Antibody variants against a Pseudomonadota 4,5-dioxygenase

Target, the 4,5-dioxygenase: MIPADPARRSGESPAVESWHAHVYFDAATRDAAWALRERIVATFGAAMQMGRFHERPVGPHPRWSYQVAFKPEEFARIATWLALHHDGLDVFLHPNTGDALTDHRDRAIWIGRSHVLDLAVLGG

Starting antibody Fv, with heavy (HC) and light (LC) chains each numbered sequentially: VH: QVQLVQSGAEVKKPGASVKVSCKASGYTFTGYYINWMRQAPGQGLEWMGWIEPFIASTKYADKFQGRVTFTLDTSISTAYMELSRLRSDDTAVYYCARMDPEEYLVDYWGQGTLVTVSS VL: DVVMTQSPLSLPVTLGQPASISCRSSQSLLLLNGDNLLHWYLQKPGQSPQLLIYKASNRASGVPDRFSGSGSGTDFTLKISRVEAEDVGVYYCMQTFRQPLTFGQGTKLEIK

Computed backbone of the complex, before any changes:
């Protein structure tokens, strides 16, 4: 008998340890993305951790992007704010549960248009 | 200047535990993972796992699962590795190393901590 | 696990001559964005490893231009155009594409 994985037990969902929001942009939208980045920092401060401003695709992301990391208790406030203020930029939100492939493939939330990720780096 | 400074060498008996510290400076501590590697005398490098600093989330290599624990103290920009139930083949130099999780790059290493396990 | 295989494991070189080290991975390390998640480190005698080349071909800050990296997917090469005495040590390739992170066995470069 194979022991059940506690995160996969019937009637339970995996714990969400944190969230990432990735703001997507390109050369044409770079200045708008930077301005939004500054507003995110000014609005949320220590409630999130701001990643680097990538003017190239990195990791699984098919576009230029930056990452906003936050804890689950901030989700309602930060996700609502991004939905209202994304300024036409696409935003990819995913939980972090310890299963990065599933988190990016099956638990994605998109503000604006969705995009195809490079899932191979995540084990897909 | 990015710098990782580790605690000094340790001599332990089989069955004991060891806790190695890694104090970081010159960068935003919570923006980068801390990896732990080890190197037995005259041998190659072996990855032990990492700790993600924003929420202290850990990944342990299967070989060490159940014996190793990674922790952080963000107030002093310090990571810790504790290895329990030591045996003679745990004798190695233990390294902490910074990893850029957005570029998937391990770029700066601590000076290493020799842990000797002998009866 | 991704297996990293280096060759040669021992590399005696005459001072001033070129050197070449091969690293092969058991699976592709190439992302769709063009990055190869393969990195090279030098561990000089008595020192910790230091980054030389990242993402197959990019020299780290302060690394002399006699060091170069090439390759893609599963086959990678580190070259030193003219070996100097300070280049002595063990060279490791490392992949960061897949957990667990894995290293090649190391190539010990020494002056003969």

Nothing here is measured; all structures and effects on binding are a model's predictions.

1. Is HC Glu103→Asp likely to make the antibody stickier toward the target? No, likely far less sticky than the template, the best design so far (here, the starting Fv). Glu103 in CDR-H3 forms a salt bridge with target Arg56, and the mutant cannot be placed reliably on the target. Aspartate keeps the charge but is one methylene shorter, which suggests that reach matters.

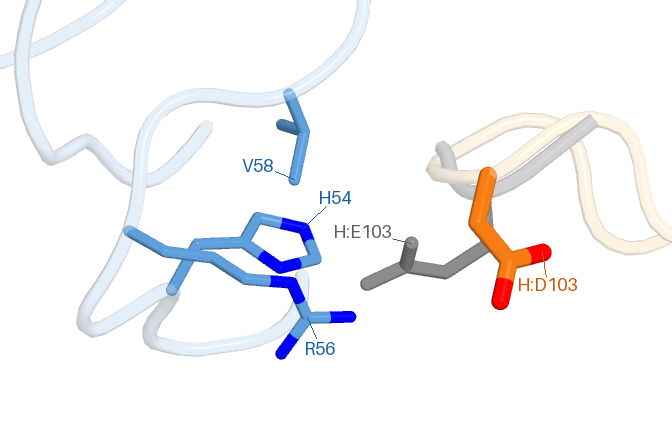
HC Glu103→Asp, with the old side chain in gray, the new one in orange, and target His54, Arg56 and Val58 in blue. In every panel, a dashed line is a polar contact in that particular model; the description keeps to bonds found in a majority of the models.

2. What happens to binding with HC Thr30→Gln/HC Phe54→Asn/LC Leu31→Gln? It likely falls steeply. In the template, Thr30 hydrogen-bonds to target Gln49, Phe54 rests against target Gln49, Ala69, Phe70 and Lys71, and Leu31 meets target Gly59 and Val121. No convincing complex emerges for the mutant. Turning hydrophobic contacts polar is a plausible cause, but the substitutions are not separated here.

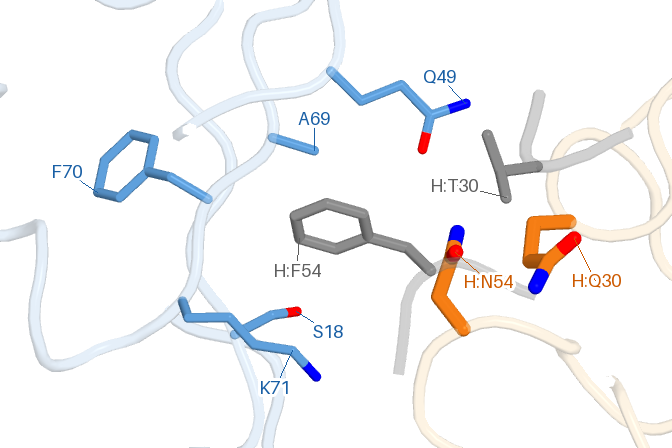
HC Phe54→Asn/HC Thr30→Gln beside target Gln49, Ala69, Phe70 and Lys71.

3. What does HC Ile55→Val/HC Glu103→Asp/LC Leu37→Ile do to affinity? It lowers predicted affinity sharply and leaves the binding mode uncertain. Ile55 in CDR-H2 lies against target Glu17, Ser18 and Lys71, while Leu37 in CDR-L1 only grazes target Val121. Glu103→Asp is very damaging alone, so the other two substitutions cannot be judged.

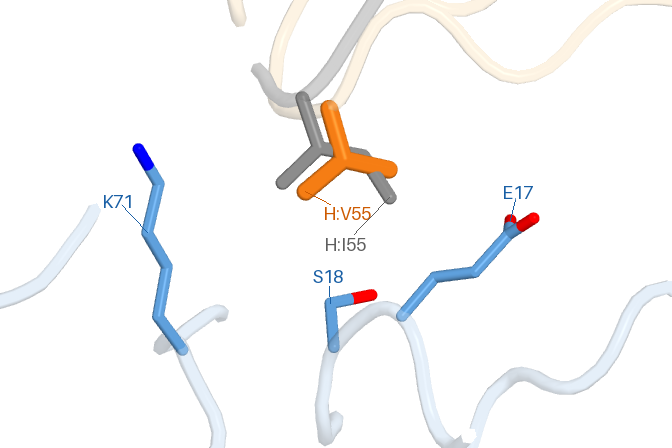
HC Ile55→Val beside target Glu17, Ser18 and Lys71.

4. What verdict would you give HC Gly31→Ala/LC Leu31→Asp/LC Arg98→Tyr? Strongly unfavourable; predicted binding goes down. In the template, Gly31 brushes target Gln49, and Arg98 in CDR-L3 hydrogen-bonds to the backbone of target Ala120 and touches target Gly123. Swapping Leu31 for a charged residue beside nonpolar target Val121 could be costly, but the mutant's structure is unreliable and no one substitution can be blamed.

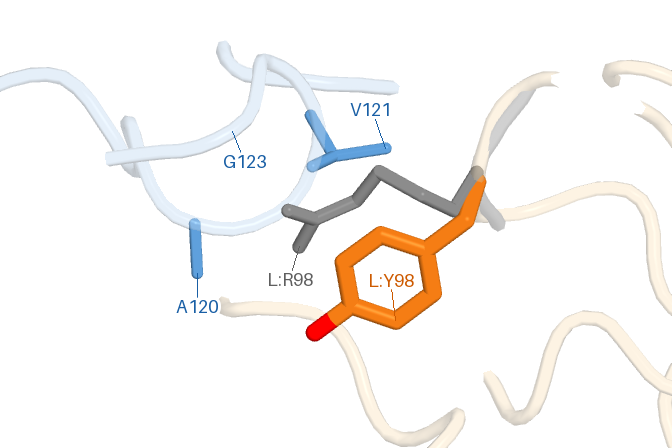
LC Arg98→Tyr, overlaid on the template's pose, near target Ala120, Val121 and Gly123.

5. Does the HC Phe54→Asn mutant bind more tightly than the template? No, it is predicted to bind far less tightly, with no settled position on the target. A small polar amide probably cannot replace this CDR-H2 ring's broad contact with target Gln49 and Ala69 to Lys71. This substitution alone could account for mutant 2.

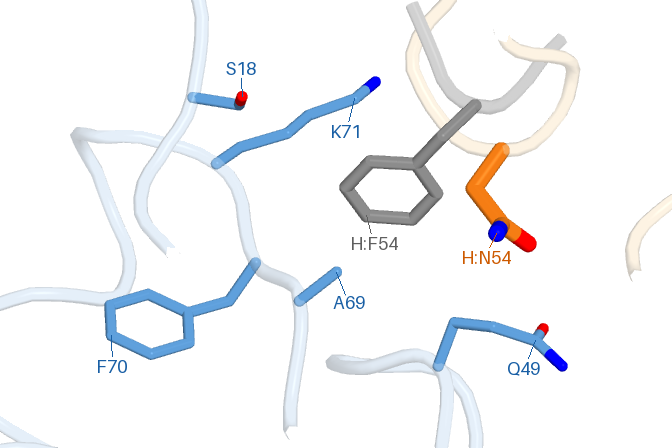
HC Phe54→Asn beside target Gln49, Ala69, Phe70 and Lys71.

6. True or false: HC Gly31→Ala/HC Phe54→Leu/HC Ser57→Met would cost some binding? True, much of the predicted binding is lost, and the new contacts are unclear. Leucine is hydrophobic but lacks the flat face of Phe54, and methionine cannot donate the hydrogen bond that Ser57 makes to target Glu17. Either may matter, as may the added methyl at HC position 31.

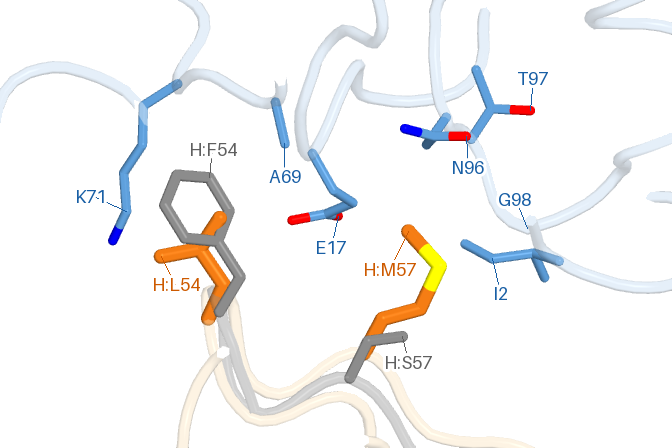
HC Phe54→Leu/HC Ser57→Met among target residues including Glu17, Ala69 and Lys71.

7. Is HC Glu102→Trp likely to make the antibody stickier? No, likely much less sticky. Glu102 in CDR-H3 hydrogen-bonds to target His54 and the backbone of target Arg52. Tryptophan touches both and reaches target His22, Val58 and Gln67, but makes neither bond. HC Ser57, LC Asn33 and LC Phe97 also lose contacts with target Glu17, Pro57 and Val121, respectively. Wider packing appears to be a poor exchange for these interactions.

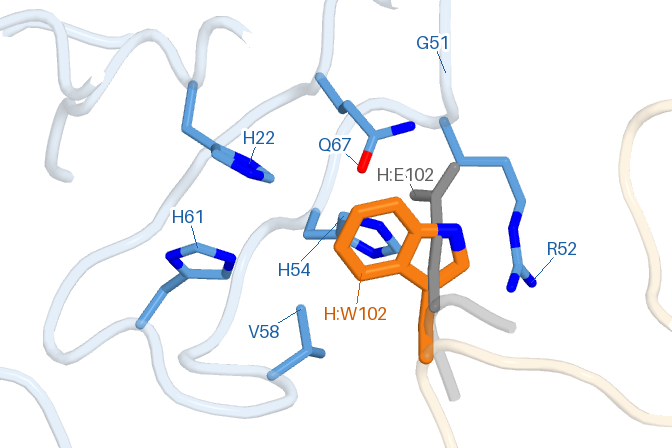
HC Glu102→Trp among target His22, Arg52, His54, Val58 and Gln67.

8. What happens to binding with LC Asp35→Leu/LC Arg98→Gly? It likely drops a long way, and the model finds no dependable arrangement. Leucine cannot keep the salt bridge from Asp35 in CDR-L1 to target Arg56, and glycine removes the side chain beside target Ala120 and Gly123. Either loss could be responsible.

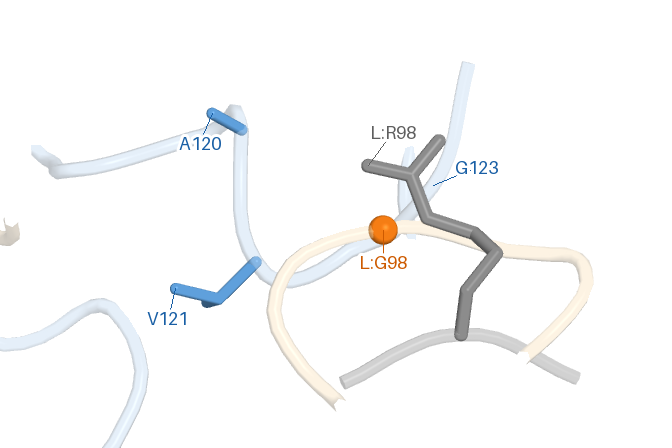
LC Arg98→Gly near target Ala120, Val121 and Gly123.

9. What does HC Phe54→Ser do to affinity? It greatly lowers computed affinity, leaving no well-defined complex. Like asparagine, serine is small and polar, which supports the inference that the target surface around Ala69 and Phe70 needs a large nonpolar partner.

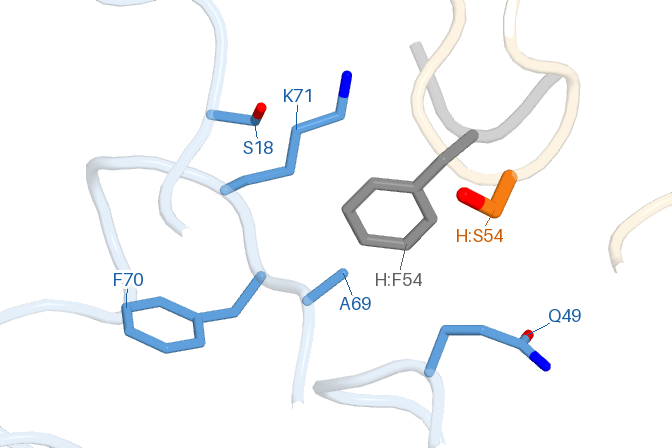
HC Phe54→Ser beside target Gln49, Ala69, Phe70 and Lys71.

10. What verdict would you give HC Ile55→Tyr/HC Tyr104→Trp? Unfavourable; modelled binding falls heavily. Ile55 fits against target Glu17, Ser18 and Lys71, and Tyr104 in CDR-H3 against target Gly59 and Val121. Both replacements are bulkier and may crowd these sites, though the mutant's placement is too doubtful to show it.

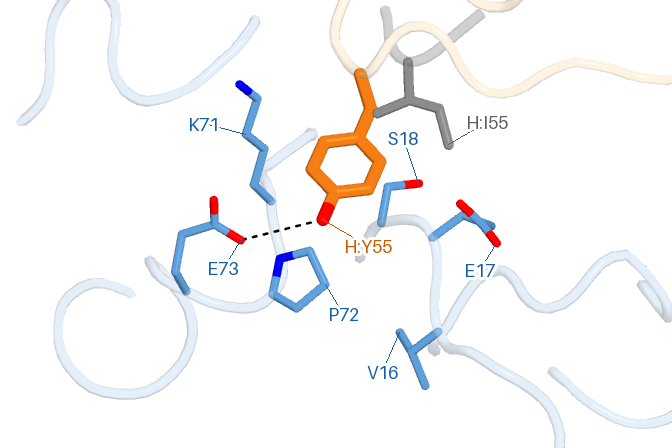
HC Ile55→Tyr among target residues including Glu17, Ser18 and Lys71.

11. Does the HC Glu103→Arg mutant bind more tightly than the template? No, it is expected to bind far less tightly, and its orientation is unresolved. A positive charge replaces the salt-bridge partner of target Arg56, which already has LC Lys55 nearby. With mutant 1, this suggests that the position needs both negative charge and length.

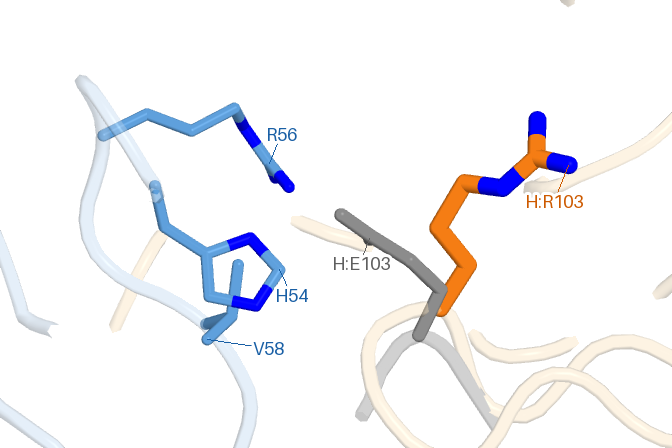
HC Glu103→Arg, overlaid on the template's pose, near target His54, Arg56 and Val58.

12. True or false: HC Pro101→His would cost some binding? False; predicted binding rises greatly, and this mutant becomes the template. Pro101 in CDR-H3 has no lasting target contact, and histidine only skims target Arg52 and Gln67. The HC Gly31 backbone gains a hydrogen bond to target Arg52, while HC Thr30 loses its backbone bond to target Gln49 and HC Glu102 its packing against target His54. These shifts hardly explain so large a gain; removing proline's constraint may let the loop sit better.

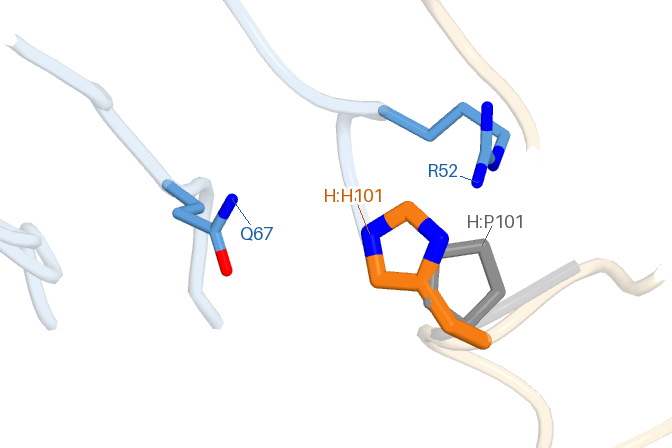
HC Pro101→His near target Arg52 and Gln67.

13. Is HC Ile55→Tyr/LC Leu31→Ile likely to make the new template stickier? No, likely far less sticky, with no trustworthy bound structure. Tyrosine may be too large beside target Glu17, Ser18 and Lys71, as suspected in mutant 10, but neither mutant isolates it. Isoleucine's different branching could also disturb the fit against target Gly59 and Val121.

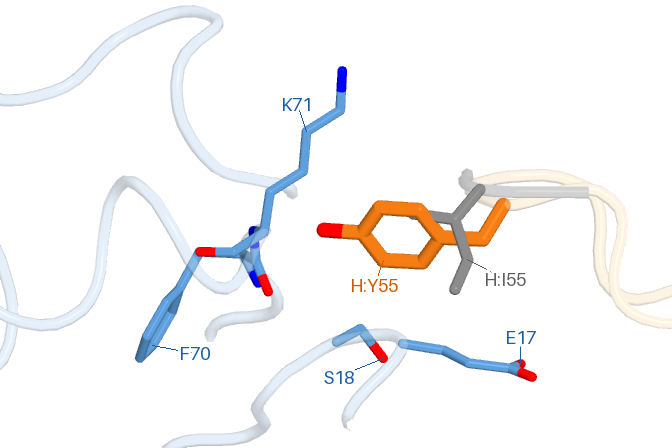
HC Ile55→Tyr beside target Glu17, Ser18, Phe70 and Lys71.

14. What happens to binding with HC Glu102→Trp now that HC His101 is present? It likely plunges again. In this template, Glu102 adds a salt bridge with target Arg52 to its hydrogen bonds, whereas tryptophan offers only packing against target Arg52, His54, Val58 and Gln67. Hydrogen bonds from HC Thr30 to target Gln49 and HC Gly31 to target Arg52 also disappear, as does the contact of HC Phe54 with target Met48.

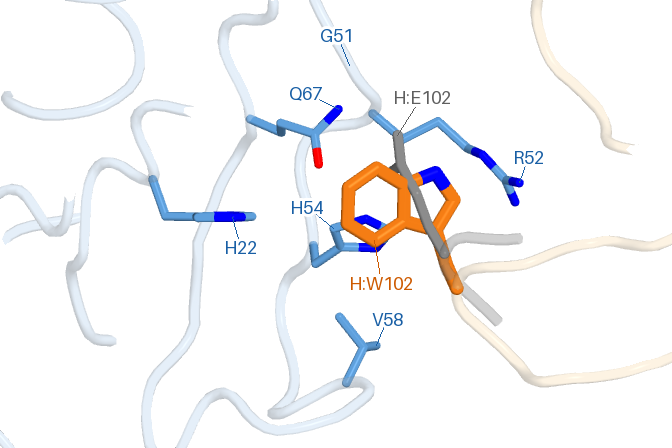
HC Glu102→Trp among target Arg52, His54, Val58 and Gln67.

15. What does HC Ile55→Val/HC Met99→Tyr do to affinity? It raises predicted affinity, and both substitutions join the template. Valine keeps isoleucine's contacts with target Glu17, Ser18 and Lys71, while CDR-H3 position 99 has no consistent target contact before or after. HC Thr30 regains its backbone bond to target Gln49, HC Gly31 loses its bond to target Arg52, and HC Phe54 trades target Met48 for Ser18. The contacts do not reveal which substitution helps.

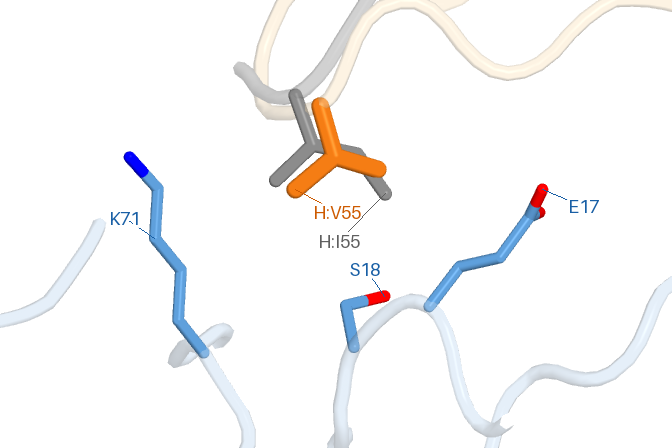
HC Ile55→Val beside target Glu17, Ser18 and Lys71.

16. What verdict would you give HC Glu52→Asp/HC Ser57→Thr/LC Leu101→His? Favourable; computed binding goes up, and all three are carried forward. Thr57 in CDR-H2 leans on target Glu17 where serine made a hydrogen bond, and neither of the other positions engages the target steadily. HC Gly31 recovers its bond to target Arg52 as HC Thr30 loses its backbone bond to target Gln49. HC Glu102 now touches target Gly51, and HC Phe54 exchanges target Ser18 and Lys71 for Met48. The loops may be seated better, but the credit belongs to the set.

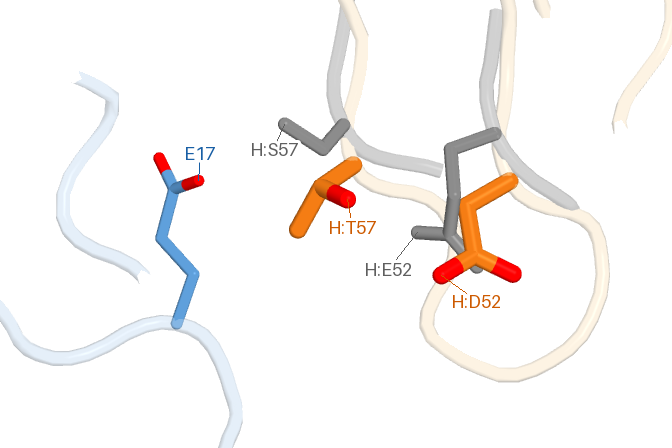
HC Ser57→Thr/HC Glu52→Asp with target Glu17.

17. Does the HC Thr28→Val mutant bind more tightly than the template? No, it is predicted to bind about as tightly, so the template stays. Both side chains make only glancing contact with target Gln49, which suggests that this CDR-H1 hydroxyl contributes little.

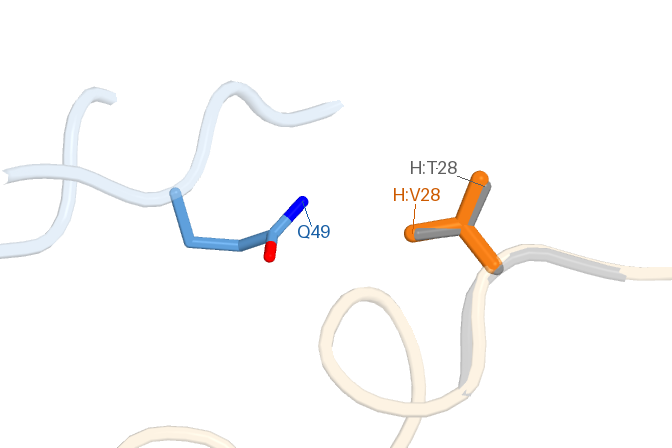
HC Thr28→Val near target Gln49.

The best design overall is mutant 16, which carries HC Glu52→Asp/HC Ile55→Val/HC Ser57→Thr/HC Met99→Tyr/HC Pro101→His/LC Leu101→His. It is predicted to bind far better than the starting Fv, through a confidently modelled interface.

Its sequence: VH: QVQLVQSGAEVKKPGASVKVSCKASGYTFTGYYINWMRQAPGQGLEWMGWIDPFVATTKYADKFQGRVTFTLDTSISTAYMELSRLRSDDTAVYYCARYDHEEYLVDYWGQGTLVTVSS VL: DVVMTQSPLSLPVTLGQPASISCRSSQSLLLLNGDNLLHWYLQKPGQSPQLLIYKASNRASGVPDRFSGSGSGTDFTLKISRVEAEDVGVYYCMQTFRQPHTFGQGTKLEIK

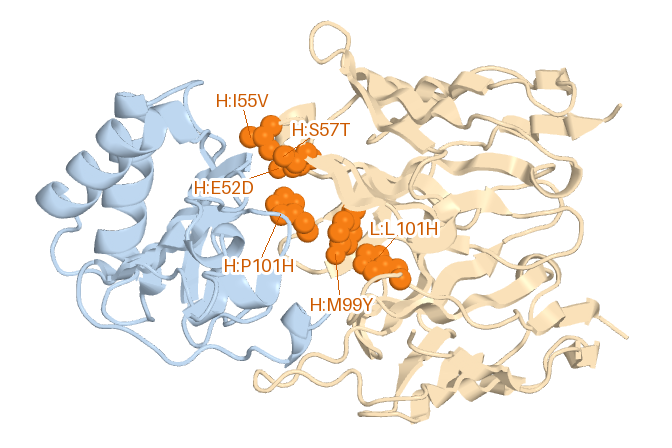
The whole final complex, with the target in pale blue, the antibody in pale orange and side chains that differ from the start as orange spheres.

Against this target, the predictions favour acidic side chains facing its arginines: HC Asp100 and Glu102 at target Arg52, and HC Glu103 and LC Asp35 at target Arg56. Both glutamates also hydrogen-bond to target His54. Alongside these, they favour a large nonpolar ring, HC Phe54, against target Met48, Gln49, Ala69 and Phe70, with compact HC Val55 and Thr57 nearby. HC Tyr104, LC Leu31 and LC Phe97 supply hydrophobic cover around target Val121, while LC Leu32, Asn33 and Arg98 add hydrogen bonds involving backbone atoms at target Asp118, Pro57 and Ala120. None of these last six is varied alone, so their roles rest mainly on the modelled structure. Histidine in place of proline at HC position 101 is strongly favoured despite little direct contact.

The predictions argue most clearly against shortening HC Glu103 or reversing its charge, replacing HC Glu102 with tryptophan, and putting a small polar residue at HC position 54. Tyrosine at HC position 55, polar residues at LC position 31, and loss of LC Asp35 or Arg98 also look risky, though that evidence comes only from combined substitutions.